Student: An exposed tryptophan sits among the strands of our target, an Actinomycetes protein of the polyketide cyclase / dehydrase and lipid transport family. How does our nanobody meet it?

Target: MPLVDVLQETFVAAAPGLVADALAEPAVAADLWPELAVTVTQRRGLEGQRYVVRGAWIGTAELWLEPCADGVLVHSYLRLDPAAGPVSARAARREAARRRRTMRWGLWRHKDRIEAGRAPGTAAVGTMVDRTAR

Starting nanobody: QVQLVESGGGLVQAGGSLRLSCAASGFTDRISTMNWFRRAPGKEREFVAAISRTGAFTFYTDSVQGRFTISRDHAKNTVSLQMNSLRPEDTAVYYCAAKEFFRSPGDYYWGQGTRVTVSA

In silico complex, binder last:
Amino acid sequence: MPLVDVLQETFVAAAPGLVADALAEPAVAADLWPELAVTVTQRRGLEGQRYVVRGAWIGTAELWLEPCADGVLVHSYLRLDPAAGPVSARAARREAARRRRTMRWGLWRHKDRIEAGRAPGTAAVGTMVDRTAR
Amino acid sequence: QVQLVESGGGLVQAGGSLRLSCAASGFTDRISTMNWFRRAPGKEREFVAAISRTGAFTFYTDSVQGRFTISRDHAKNTVSLQMNSLRPEDTAVYYCAAKEFFRSPGDYYWGQGTRVTVSA
Repeated sequence: MPLVDVLQETFVAAAPGLVADALAEPAVAADLWPELAVTVTQRRGLEGQRYVVRGAWIGTAELWLEPCADGVLVHSYLRLDPAAGPVSARAARREAARRRRTMRWGLWRHKDRIEAGRAPGTAAVGTMVDRTAR
Repeated sequence: QVQLVESGGGLVQAGGSLRLSCAASGFTDRISTMNWFRRAPGKEREFVAAISRTGAFTFYTDSVQGRFTISRDHAKNTVSLQMNSLRPEDTAVYYCAAKEFFRSPGDYYWGQGTRVTVSA
């Protein structure tokens, strides 16, 4: 199990295509994982994208988009190990807690931005229900 | 592979309550949402409720909002549906459904179902 293993969820009440396009912007990864060297390794369209992390911490990140109800349940995860030398269990827990906070803030900011652009009364409810009911 | 087993169905009078449970086993660490669907006699299966992996987000179809509560025990790999203020139109076979991370939308693992009958 990686020393940093963080999963955050948020719900974005917007159409899957809109959410996917907005969350594919490079600024999103920078907000979620500041100070990490993050590179997209796979673009998955409506399902999001995968990333690799290099530097003092190495590992993987992902944004995975799951249509649900009238929007999209956004999963953000980050799995890191130190590139060199051991770190104490306490240092690892502090890093994980910090990453959890920055990911939560970043997801919330982008959720708020995306939902603010949505027209009043516009909903994706039928689309989400149809996709989850299969 | 994931296996889902529902329990807790039965006969209950209108206005009563029932608690359904769904136990998940197998390769469960890749499950994202847990869901309940139902199928009334002669009708298509319809969405009832869902809960996210962490339990932070819950979703309900309009006709059960405020009456049904979905909850999840991650340690036991179970999801429950507390059904209060039951009505005859809630009569159906209730199915537990799990969505795996990184699957196409609409792809679910399904349980066998548990029957709920609400008498007038």

Tutor: Numbering each chain sequentially, with no antibody scheme, that is Trp64, covered by the binder's Ser32, Phe101 and Phe102. All structures and binding effects here are computed, so treat them as plausible guesses rather than measurements.

Student: The first step is F101P in CDR3, where Phe101 rests against the target's Trp64 and His75. What happens?

Tutor: Predicted binding is about the same, so the starting design remains the current lead. The pose shifts, proline meets Trp64 and Tyr77, and binder Ser32 gains a hydrogen bond to His75, perhaps compensating.

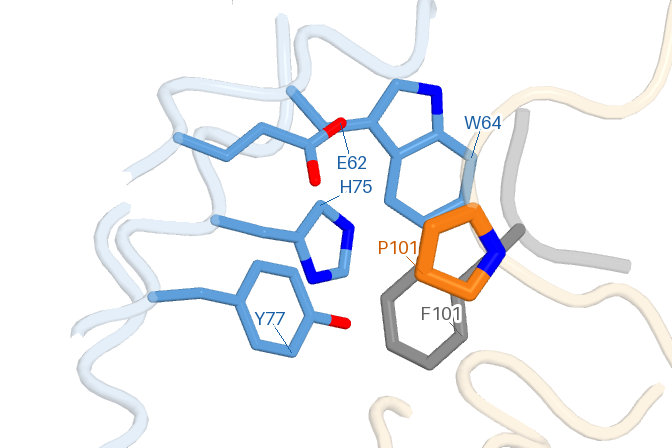
F101P beside target Trp64, His75 and Tyr77, with the old side chain gray, the new one orange and target residues blue. Dashes in these pictures mark polar contacts in a single prediction; a bond that most other predictions lack is treated as absent in the text.

Student: And R53L+K99R? In CDR2, Arg53 makes a backbone hydrogen bond to target Glu9; in CDR3, Lys99 lies against Glu66.

Tutor: The pair is predicted to strengthen binding greatly and is carried forward. In a shifted pose, Leu53 only grazes Leu7 and Glu9, while Arg99 forms a salt bridge with Glu66 and a hydrogen bond to Pro67's backbone. Binder Phe102 gains a backbone bond to Arg44. Arg99 looks the likelier contributor, but this step cannot separate the two.

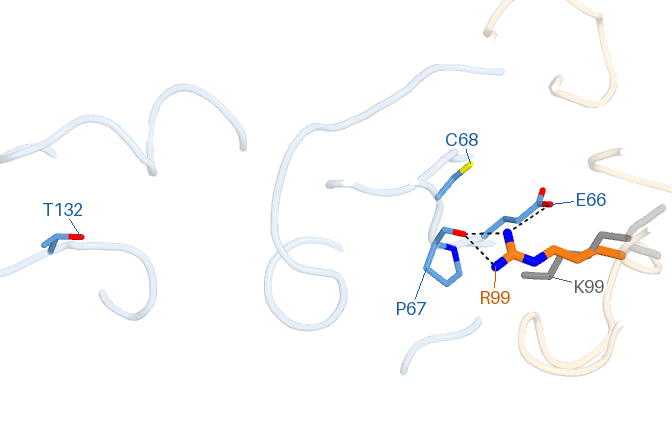
K99R with target Glu66 and Pro67.

Student: What about F102Y? This CDR3 ring contacts target Glu62, Trp64 and Tyr77.

Tutor: It is expected to hurt, so phenylalanine stays. Tyrosine hydrogen-bonds to Glu62 and touches Arg44 and Arg50, but the pose moves, losing the Tyr77 contact and the backbone bond to Arg44. Accommodating the hydroxyl may cost more than it returns.

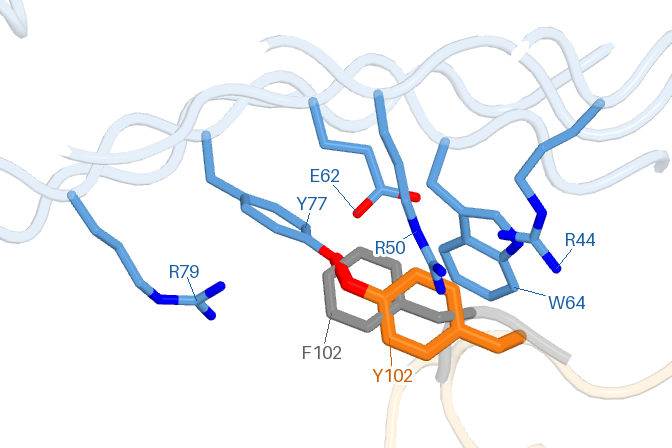
F102Y among target Arg44, Arg50, Glu62, Trp64 and Tyr77.

Student: In CDR2, Phe59 nestles against target Phe11, Cys68, Ala69 and Leu73. How does F59L fare?

Tutor: Predicted binding is far weaker. Of those partners, leucine keeps only Ala69, and the binder shifts to touch the target's C-terminal stretch. The broad ring probably anchors the pose in a way leucine cannot.

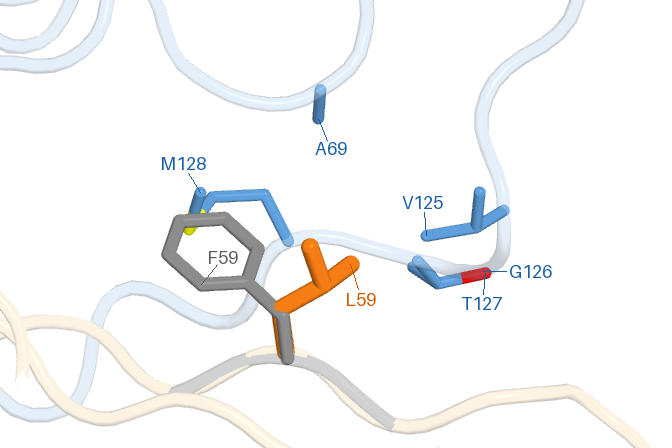
F59L near target Ala69 and Gly126 to Met128, with the old binder laid onto the new pose.

Student: Thr54, also in CDR2, touches and hydrogen-bonds to target Glu9. What does T54S do?

Tutor: It is predicted to boost binding and joins the current lead. Serine keeps the hydrogen bond without the packing. Dropping the methyl may ease the fit, though the contacts show no clear gain.

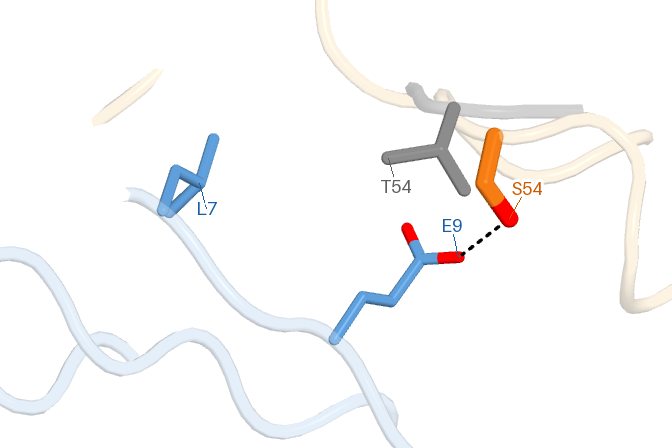
T54S with target Leu7 and Glu9.

Student: And T58N, at a CDR2 position with no consistent target contact?

Tutor: Predicted binding hardly changes, and threonine stays. Asparagine finds no lasting partner either, although binder Ser54 gains a backbone bond to Glu9.

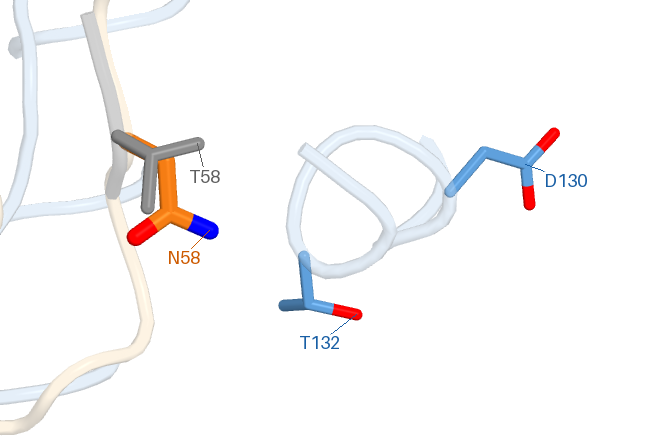
T58N with target Asp130 and Thr132.

Student: R99K restores lysine where arginine engages target Glu66 and Pro67. What follows?

Tutor: This is predicted to diminish binding sharply. Lysine scarcely reaches either residue, and binder Phe102 loses backbone bonds to Arg44 and Arg50. This replacement isolates Arg99, whose branched guanidinium group plausibly holds two partners at once.

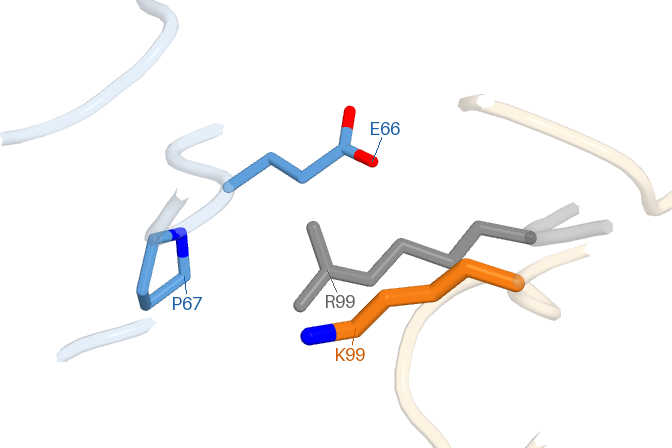
R99K beside target Glu66 and Pro67.

Student: Pro105 in CDR3 sits against target Glu47 and Pro67. What about P105K?

Tutor: It is expected to hurt badly. Lysine merely brushes Arg44 and Glu47, despite the latter's opposite charge, and binder Thr33, Phe102 and Arg103 lose backbone bonds. Proline's rigidity may hold the loop in shape.

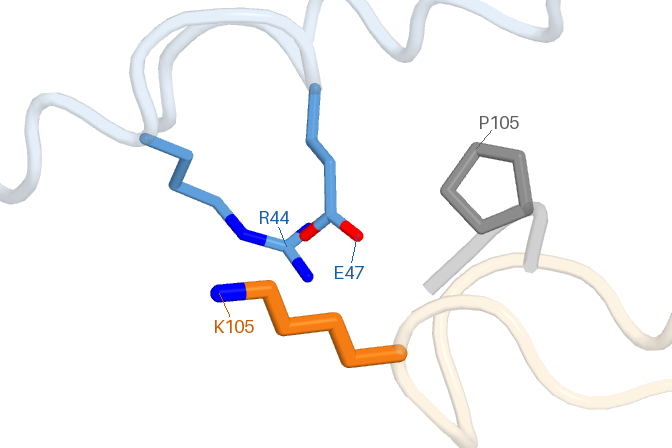
P105K near target Arg44 and Glu47, with the old binder laid onto the new pose.

Student: Its neighbor Ser104 hydrogen-bonds to target Glu47. How about S104I?

Tutor: Predicted binding is much weaker. Isoleucine has no hydroxyl to offer Glu47, and the loop's backbone bonds to Arg50 and Trp64 disappear too. A small polar residue seems to suit this spot.

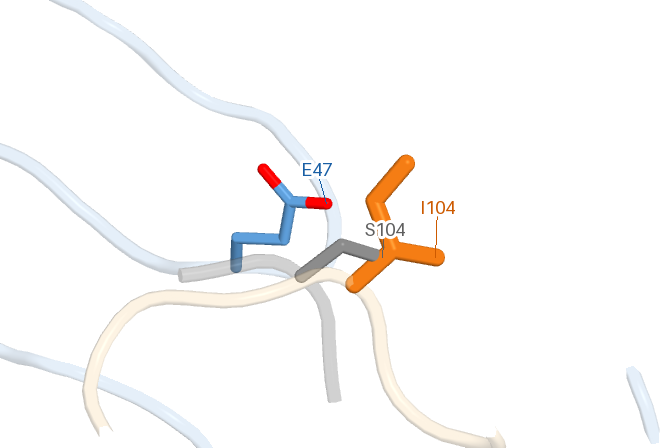
S104I with target Glu47.

Student: In the same loop, Arg103 bonds through its backbone to target Trp64. What does R103T do?

Tutor: It is predicted to weaken binding greatly. That bond goes, as do binder Thr33's backbone bond to Glu66 and Arg99's bond to Pro67. Threonine has the same backbone atoms, so the effect may come through loop shape.

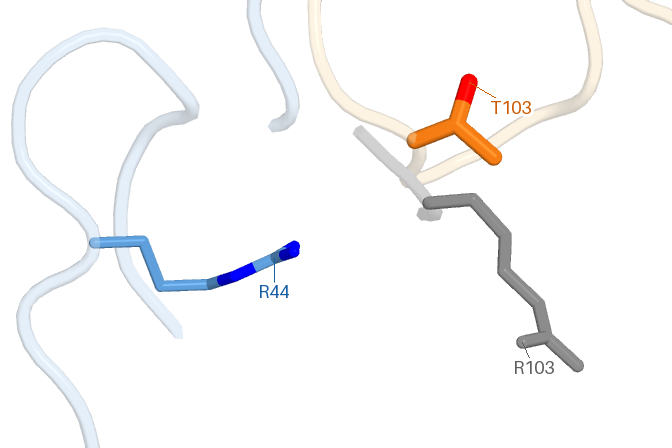
R103T with target Arg44.

Student: Next is S52R+A56G in CDR2. Ser52 hydrogen-bonds to target Glu9 and touches Leu73, while Ala56 skims Thr132.

Tutor: Predicted binding is far weaker, and the nanobody cannot be placed reliably. Arginine might crowd the site or glycine might loosen the loop, but neither can be singled out.

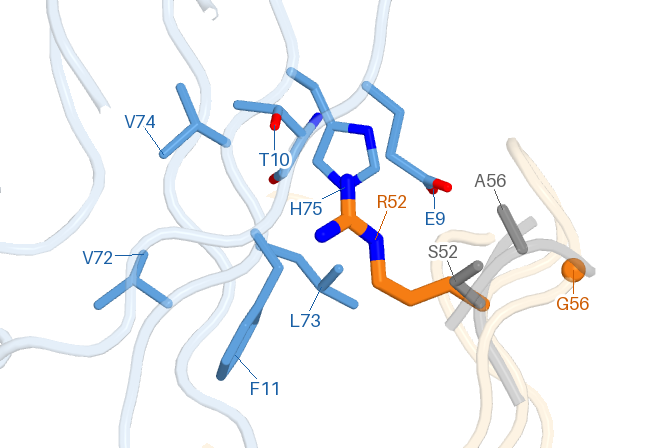
S52R+A56G laid onto the earlier design's pose, near target Glu9, Phe11 and Leu73.

Student: Back at Arg103, with its backbone bond to target Trp64, what about R103I?

Tutor: It is expected to make little difference, so arginine stays. Isoleucine preserves the bond, suggesting that the charge is dispensable. Threonine and isoleucine both branch at the beta carbon, and the contacts don't explain why only isoleucine keeps the bond.

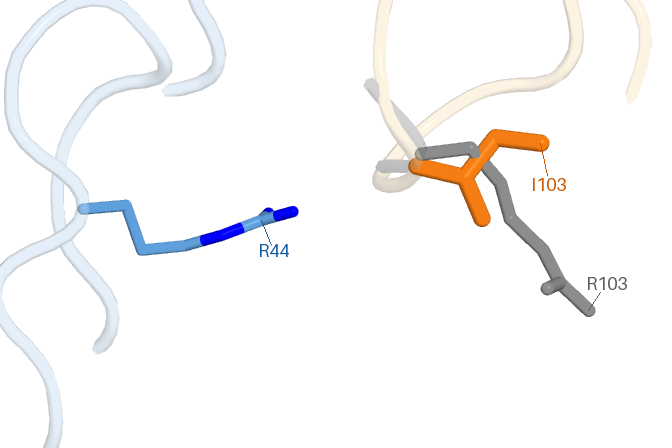
R103I with target Arg44.

Student: How does F102Y fare in the current lead? Phe102 contacts target Glu62, Trp64 and Tyr77, with backbone bonds to Arg44 and Arg50.

Tutor: Here it is predicted to diminish binding greatly. Tyrosine keeps the packing and hydrogen-bonds to Glu62, but both backbone bonds vanish, along with binder Arg103's bond to Trp64. The hydroxyl may draw the loop out of position.

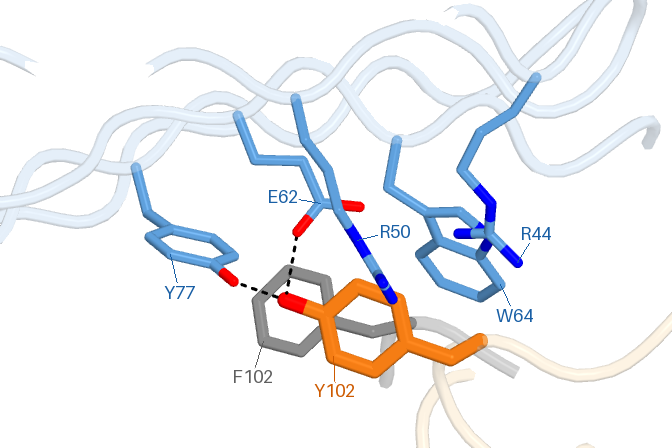
F102Y with target Arg44, Arg50, Glu62, Trp64 and Tyr77.

Student: In CDR2, Leu53 now makes a backbone bond to target Glu9. And L53W?

Tutor: That replacement is expected to help, and it enters the current lead. Tryptophan keeps the bond and lies against Leu7 and Glu9, its broad ring probably covering surface that leucine leaves open. Binder Ser54 gains a backbone bond to Glu9, but that also appears in steps that bring no benefit.

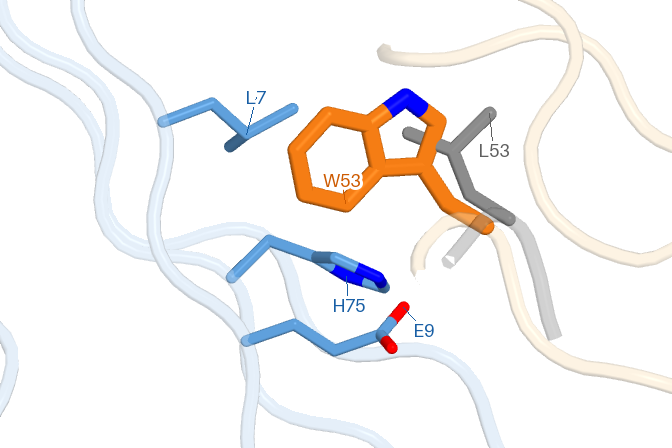
L53W beside target Leu7, Glu9 and His75.

Student: With Trp53 in place, what does F102Y do? Phe102 still touches target Glu62, Trp64 and Tyr77, with a backbone bond to Arg44.

Tutor: Predicted binding is weaker, and tyrosine retains only Tyr77. The backbone bond to Arg44 is lost in all three backgrounds, suggesting that the hydroxyl disturbs how the loop sits.

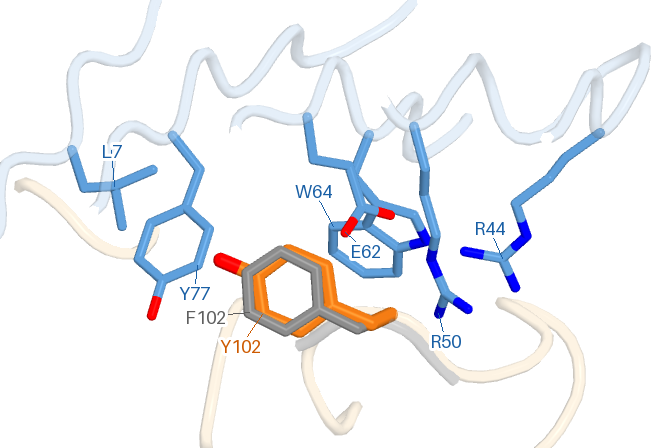
F102Y near target Arg44, Glu62, Trp64 and Tyr77.

Student: In CDR1, Arg30 forms a salt bridge with target Asp5 and leans on Leu7. What about R30L?

Tutor: Predicted binding is essentially unchanged, so arginine remains. Leucine loses the bridge and hardly reaches Leu7. Perhaps the bridge is exposed to water and worth little.

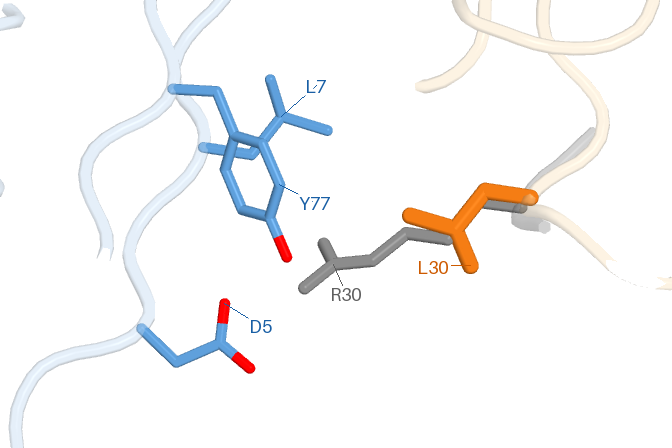
R30L with target Asp5, Leu7 and Tyr77.

Student: Which design comes out best overall?

Tutor: The one carrying R53W+T54S+K99R. Its predicted binding is far stronger than the starting design's, and its interface is modelled with confidence.

Final nanobody: QVQLVESGGGLVQAGGSLRLSCAASGFTDRISTMNWFRRAPGKEREFVAAISWSGAFTFYTDSVQGRFTISRDHAKNTVSLQMNSLRPEDTAVYYCAAREFFRSPGDYYWGQGTRVTVSA

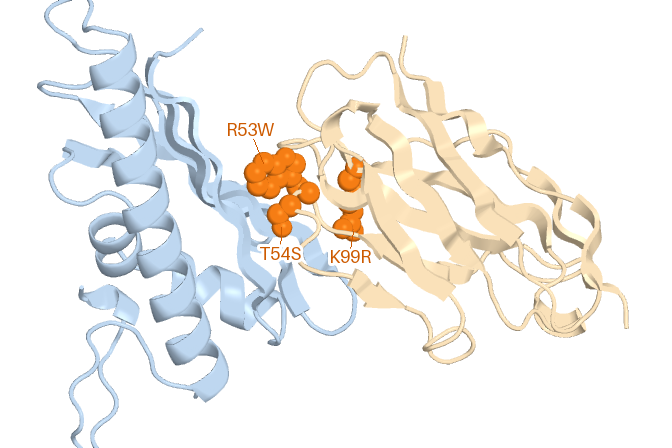
The whole final complex, with the target pale blue, the binder pale orange and the side chains of R53W+T54S+K99R as orange spheres.

Student: So what does this target want from a binder?

Tutor: The predictions favor aromatic rings across its strands: binder Trp53 on Leu7 and Glu9, Phe57 and Phe59 on Phe11 and Leu73, and Phe102 on Trp64 and Tyr77. They also favor polar partners for its glutamates: Arg99 for Glu66, small Ser52 and Ser54 for Glu9, and Ser104 for Glu47, with Pro105 probably bracing CDR3.

Binder positions 30, 58 and 101 tolerate the replacements tried, and 103 accepts isoleucine but not threonine. The predictions argue against leucine at 59, lysine at 99 or 105, tyrosine at 102, isoleucine at 104, and S52R+A56G together. Above all, they favor preserving CDR3's backbone hydrogen bonds, even over gaining a new side-chain bond.